# A nanobody at the surface of GABARAPL2

The starting design was a 124-residue nanobody that sat against gamma-aminobutyric acid receptor-associated protein-like 2 (GABARAPL2) mainly through CDR2, with CDR1 and CDR3 also touching.

Target sequence: MKWMFKEDHSLEHRCVESAKIRAKYPDRVPVIVEKVSGSQIVDIDKRKYLVPSDITVAQFMWIIRKRIQLPSEKAIFLFVDKTVPQSSLTMGQLYEKEKDEDGFLYVAYSGENTFGF

Starting nanobody: QVQLVESGGGLVQAGDSLRVSCAGSGFTSSIKNTGWFRQAPGKEREFVASIVLGILENYADSVRGRFTISRDNAESMMYLQMNSLKPEDTAVYYCAATSEFSKYYKEPSVYDYWGQGTQVTVSS

Here is the predicted structure of the unmutated complex.
Amino acid sequence: MKWMFKEDHSLEHRCVESAKIRAKYPDRVPVIVEKVSGSQIVDIDKRKYLVPSDITVAQFMWIIRKRIQLPSEKAIFLFVDKTVPQSSLTMGQLYEKEKDEDGFLYVAYSGENTFGF
Amino acid sequence: QVQLVESGGGLVQAGDSLRVSCAGSGFTSSIKNTGWFRQAPGKEREFVASIVLGILENYADSVRGRFTISRDNAESMMYLQMNSLKPEDTAVYYCAATSEFSKYYKEPSVYDYWGQGTQVTVSS
Repeated sequence: MKWMFKEDHSLEHRCVESAKIRAKYPDRVPVIVEKVSGSQIVDIDKRKYLVPSDITVAQFMWIIRKRIQLPSEKAIFLFVDKTVPQSSLTMGQLYEKEKDEDGFLYVAYSGENTFGF
Repeated sequence: QVQLVESGGGLVQAGDSLRVSCAGSGFTSSIKNTGWFRQAPGKEREFVASIVLGILENYADSVRGRFTISRDNAESMMYLQMNSLKPEDTAVYYCAATSEFSKYYKEPSVYDYWGQGTQVTVSS
């Protein structure tokens, strides 16, 4: 998947930015949220989030649904490294397990339960 | 033991700006939702703005575009910046918080902690 955040910011800048966030907000994790390329679901209007470590993946998904104003009957799936994370994990647990080398956690979303290739 | 204390209220003229603050202390668990409510004389307490799960900012339609809610996590401070004030904004403004997540963030009943309120008066 092509991440617009990585296209817009150098690796060095991303590393510096994530380190600053973690130092200033130790109870939050830096998360990038982008639509899976080719998915028909609505684009999100904000891609960088400082997420409290103790909220769950399920709660974060609820936030994403609200930001894209997704109707309750429409499905959304979150992907980290092409896999669907367990909804009961905290975002802090997911971050430590799956963070990128640049210190951000990258979360893709789609209307389909398959990661695009 | 948990205390919320509002400040920054006062008398202003229509079109002015005013910032009210909420200082929190005594929390033993993370706060999931925070918000501002207001109550005019003879009316029920009504929703103004909230931050849900520390991320999602929400506004009542009557204040959207004029008011901005924000939070300084390092200092346990929450703010409500009120621009383009109208006489209809005259009320006692209350900050509220809860440690439990609720999607019903506009309902006063879901908030466990309340401040004493700060008076905002907007003259024409």

Numbering runs sequentially along each chain rather than by an antibody scheme. Every structure and binding outcome here came from a predictive model, and none was measured.

The binder's Ile55 lay among target Tyr49, Val51, Pro52, Phe60 and Ile63, between a strand and a helix. Binder Val52, Leu53 and Leu56 lined that helix, while Phe101 and Lys103 reached its Trp62. Binder Lys32 formed a salt bridge with target Asp54, and the binder's Gly54 backbone hydrogen-bonded to target Arg28. Each variant was built on, and compared with, the best design so far, called the incumbent.

## CDR3 and CDR1

Binder Lys106→Leu probably left predicted binding about as tight as before. Neither side chain made steady contact with the target, and the starting design stayed.

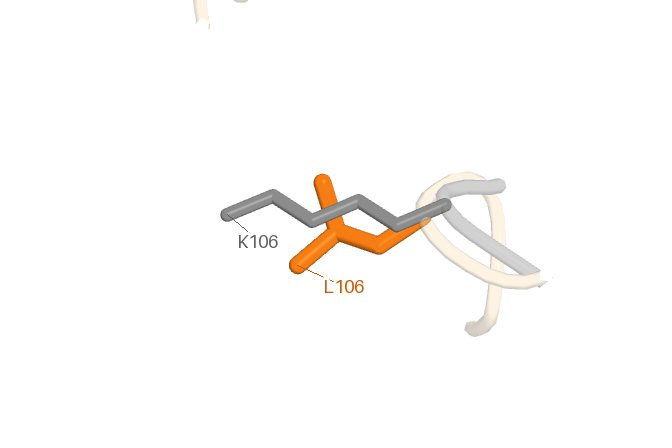
Lys106→Leu, with the old side chain gray and the new one orange; target residues, blue in other close-ups, are too distant to draw. Throughout, dashed lines are the polar contacts of just the one model drawn; only those that persist from model to model count as bonds in the text.

One would expect the variant with Ser30→His and Lys103→Val to bind about as tightly as the incumbent. Valine leaned on target Trp62 as lysine had, suggesting that this contact needed no positive charge. Histidine gave up serine's glancing touch on target Asp54, whose backbone gained a hydrogen bond from binder Lys32. Neither change was kept.

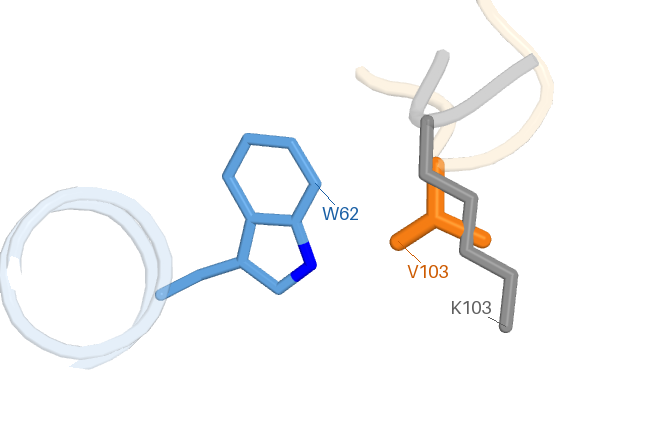
Lys103→Val beside target Trp62.

With Ser29→Val, predicted binding came out stronger, making this the incumbent. Neither residue touched the target steadily, so the contacts did not explain the gain. Valine is branched and nonpolar, and may have influenced the shape of CDR1.

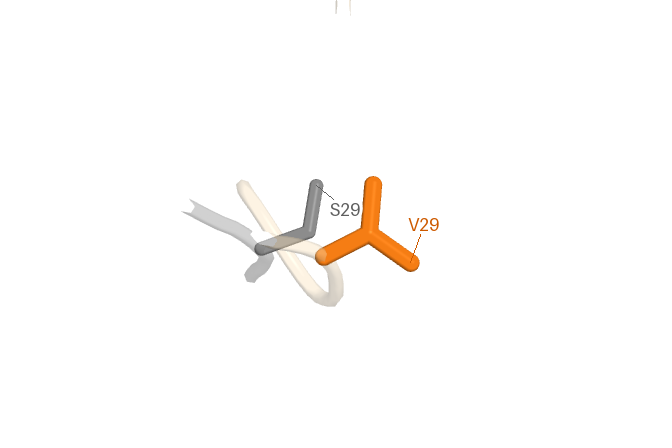
Ser29→Val, with no target residue near enough to show.

## CDR2 between strand and helix

Together, Leu53→Val and Ile55→Val probably loosened modelled binding, and both were dropped. Binder residue 53 traded target Gln59 for Pro52. At binder position 55, valine kept target Tyr49 and Ile63 and gained a backbone hydrogen bond to Arg67, but lost Val51, Pro52 and Phe60. An underfilled hydrophobic pocket was a plausible cause, although neither change was tried alone.

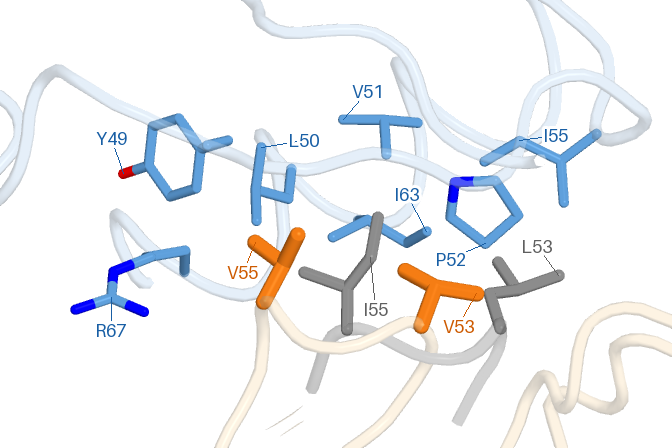
Ile55→Val and Leu53→Val among target residues including Tyr49, Val51, Pro52, Ile63 and Arg67.

The Leu53→Ala variant was expected to bind more tightly than the incumbent, and replaced it. Leucine had touched the target's Ile55, Gln59 and Ile63, whereas alanine rested on Pro52 and hydrogen-bonded to Arg28 through its backbone. Binder Ser30 switched its hydrogen bond from target Asp54 to Asp27, and binder Ile31 replaced Gly54 as another backbone partner of target Arg28. Those neighbouring shifts had also occurred in the preceding variant, so they were not sufficient alone. Perhaps the small side chain let CDR2 settle against the strand while isoleucine still filled the pocket.

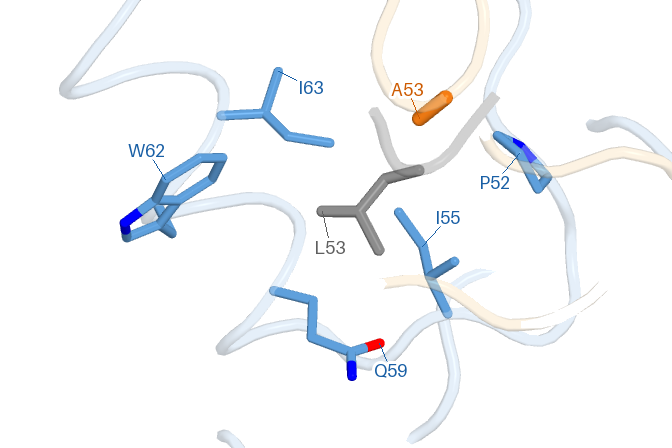
Leu53→Ala with target Pro52, Ile55, Gln59, Trp62 and Ile63.

## Loop positions behind the contact surface

With Lys106→Leu on this newer background, computed binding came out about equal to the incumbent's. The position again lacked steady contact, and binder Asn73 lost a backbone hydrogen bond to target Tyr25 at no evident cost. Lysine stayed.

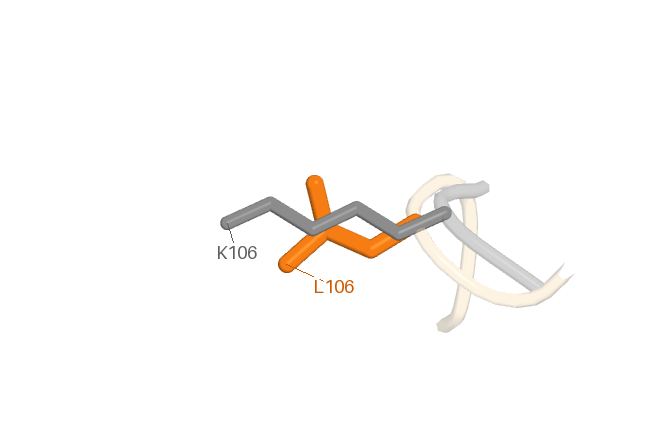
Lys106→Leu, with no target residue within drawing range.

Asn33→Leu probably made little difference to predicted affinity, and was not adopted. Neither residue engaged the target steadily. Elsewhere, binder Val52 picked up target Ile63, while binder Ser30 and Ile31 lost their hydrogen bonds to target Asp27 and Arg28, possibly an even trade.

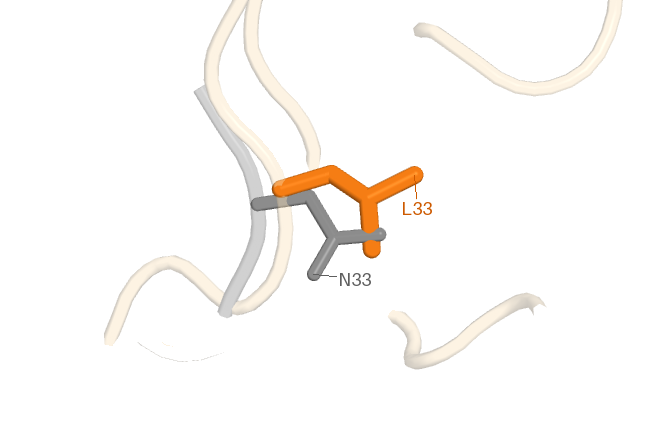
Asn33→Leu, with no target residue close enough to appear.

One would expect Asn33→Leu combined with Ser99→Thr to bind more tightly than the incumbent, and both changes were carried forward. Neither position had a steady target contact before or after. Beyond the shifts seen with Leu33 alone, binder Ser30 now lay against target Pro52, and framework Asn73 made a backbone hydrogen bond to target Arg28. Threonine therefore made the difference on this background, perhaps by adjusting how the loops sat. Whether it needed Leu33 went untested.

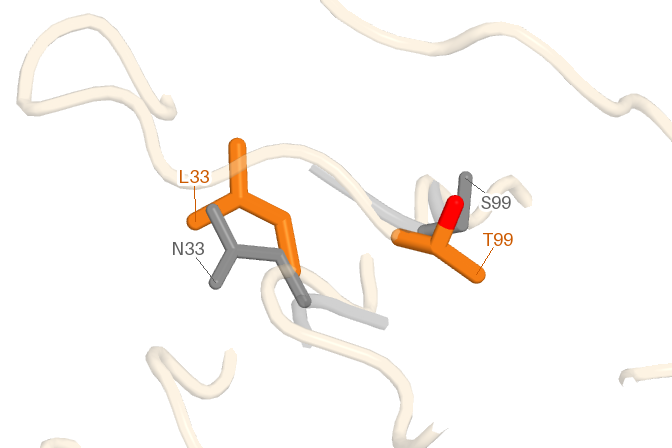
Asn33→Leu and Ser99→Thr, both too far from target residues for any to be drawn.

## The Trp62 helix, the Asp27 loop and Pro52

With Phe101→Asn, predicted binding came out far weaker, and the change was discarded. The ring had covered target Gln59, Trp62 and Ile63. The variant could not be placed reliably, so its contacts were unknown, but a small polar amide would presumably cover that largely nonpolar patch poorly.

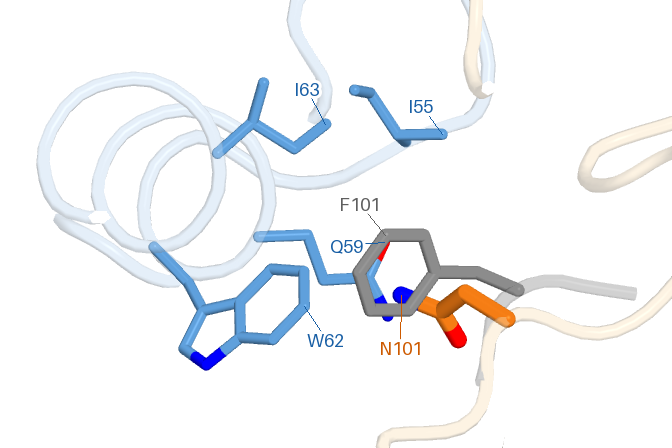
Phe101→Asn laid onto the incumbent's pose, with target Ile55, Gln59, Trp62 and Ile63.

Val29→Thr probably left the modelled binder holding less tightly, so valine stayed. Both residues only grazed target Asp27, but binder Ser30 lost target Pro52 and binder Asn73 lost target Leu50. Threonine has nearly valine's shape, with a hydroxyl replacing a methyl, which suggested that nonpolar character mattered beyond branching.

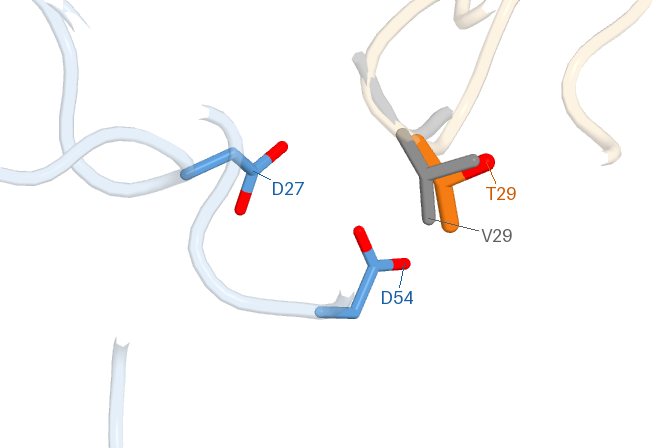
Val29→Thr near target Asp27 and Asp54.

The variant carrying Leu56→Val and Phe101→Tyr was expected to bind far more weakly, and was set aside. Leu56 had spanned target Trp62, Lys66 and Arg67, on the same helix as Phe101's patch. No trustworthy pose emerged. Valine's shorter reach, tyrosine's added hydroxyl or both could have been responsible.

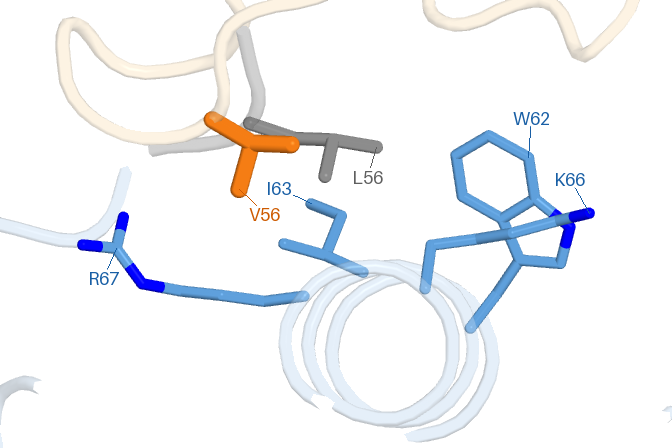
Leu56→Val overlaid on the incumbent's pose, beside target Trp62, Ile63, Lys66 and Arg67.

With Ala53→Asp, computed binding fell far below the incumbent's, and alanine was retained. Alanine had rested on target Pro52, while the variant had no dependable placement. Burying a carboxylate against nonpolar surface is costly, which may have outweighed any attraction to nearby target Arg28.

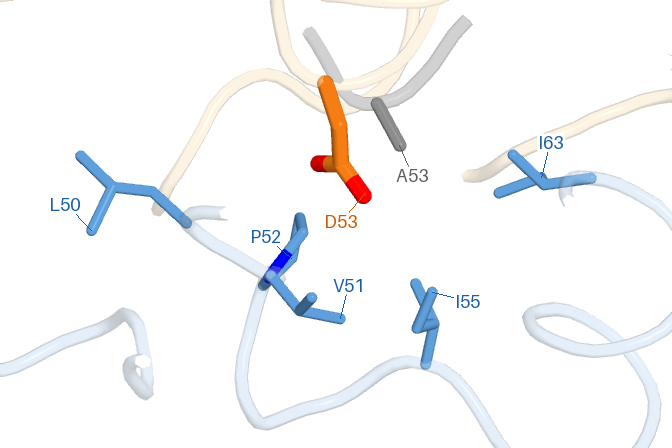
Ala53→Asp placed on the incumbent's pose, among target Leu50, Val51, Pro52, Ile55 and Ile63.

Leu56→Ile with Phe101→Leu probably left predicted binding much weaker, and neither was kept. Isoleucine held target Lys66 and Arg67 but exchanged Trp62 for Ile63, while Leu101 retained only target Gln59. Both positions thus lost the tryptophan, and binder Val52 picking it up did not compensate. Hydrophobicity alone seemed insufficient here, though the blame could not be divided between the changes.

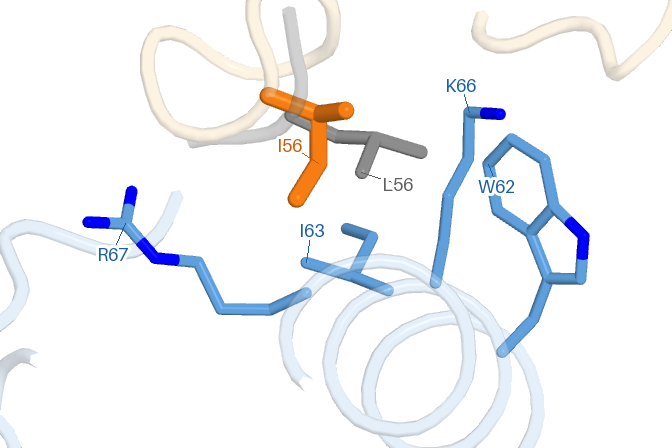
Leu56→Ile against target Trp62, Ile63, Lys66 and Arg67.

One would expect the Phe101→Met and Tyr105→Val variant to bind far more weakly than the incumbent, which stood. Methionine touched the target's Ile55, Gln59 and Ile63 but missed Trp62, and valine lost the contact that tyrosine had made with that same tryptophan. Removing two aromatic partners from the indole was a likely explanation, although binder Ser30 and Asn73 also lost contacts.

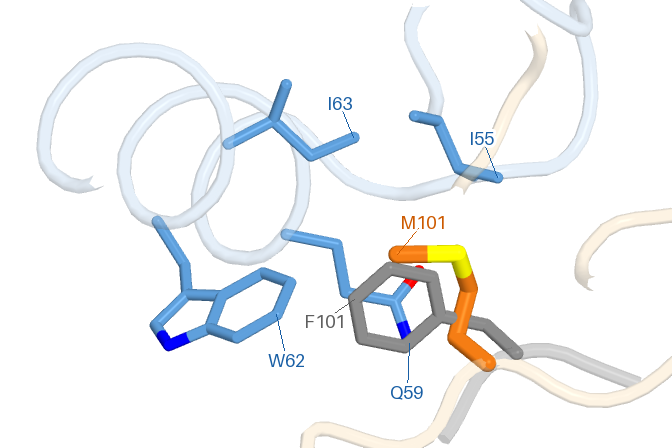
Phe101→Met with target Ile55, Gln59, Trp62 and Ile63.

With the reversion Val29→Ser, predicted binding came out weaker, and valine remained. Serine lay against target Asp27 and hydrogen-bonded to it, where valine had only brushed it. However, binder Ser30 lost target Pro52, and binder Asn73 lost its packing with target Tyr25 and its bond to Arg28. The new local bond apparently came at the expense of the wider fit.

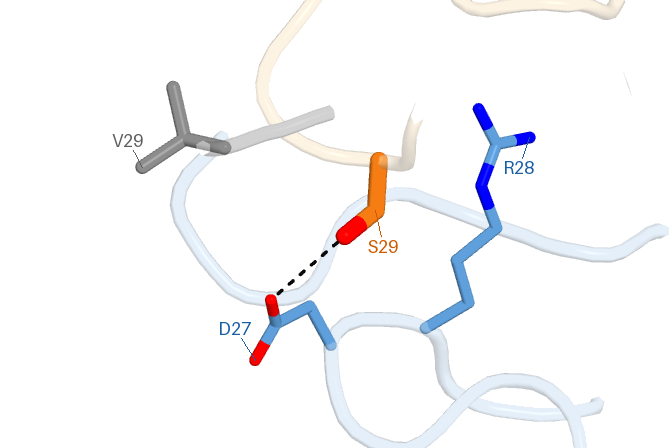
Val29→Ser near target Asp27 and Arg28, with the old binder laid onto the new pose.

Val29→Arg with Phe101→Gln probably weakened modelled binding greatly, and the pair was rejected. Valine had skimmed target Asp27 and phenylalanine had covered the helix, but their replacements yielded no reliable pose. Losing the ring would fit the other results at position 101, though arginine may have contributed.

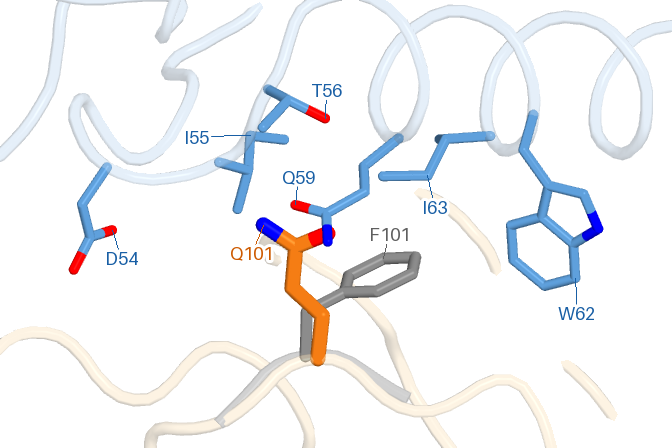
Phe101→Gln superposed on the incumbent's pose, with target residues including Gln59, Trp62 and Ile63.

## The interface as a whole

The best design carried Ser29→Val, Asn33→Leu, Leu53→Ala and Ser99→Thr. It was predicted to bind far better than the start, with a confidently modelled interface.

Final nanobody: QVQLVESGGGLVQAGDSLRVSCAGSGFTVSIKLTGWFRQAPGKEREFVASIVAGILENYADSVRGRFTISRDNAESMMYLQMNSLKPEDTAVYYCAATTEFSKYYKEPSVYDYWGQGTQVTVSS

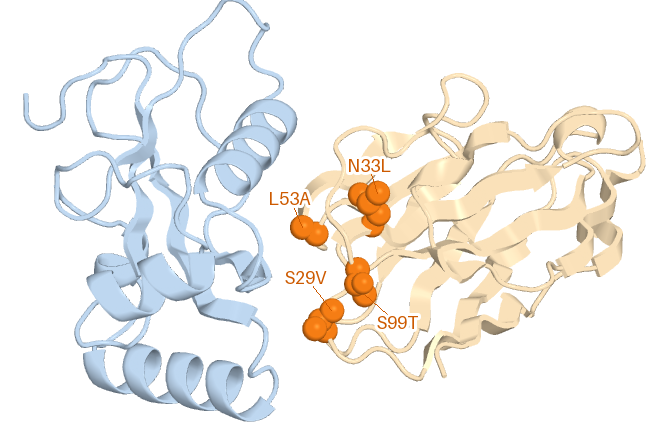
The final complex, with the target pale blue, the binder pale orange and side chains that differ from the start as orange spheres.

The predictions favored a binder that surrounded target Trp62 and filled the neighbouring hydrophobic pocket. That meant phenylalanine at binder position 101, supported by Leu56 and Tyr105, with Ile55 in the pocket, although those last three were changed only in pairs. Position 53 did best with small, uncharged alanine against target Pro52. At the polar rim, binder Lys32 and Glu75 formed salt bridges with target Asp54 and Arg28 respectively, but were never varied.

Away from close contact, the predictions favored nonpolar valine at binder position 29 and Thr99 alongside Leu33, while tolerating the changes tried at 103 and 106. They argued against aspartate at 53, small hydroxyl side chains at 29 and, most consistently, giving up Phe101.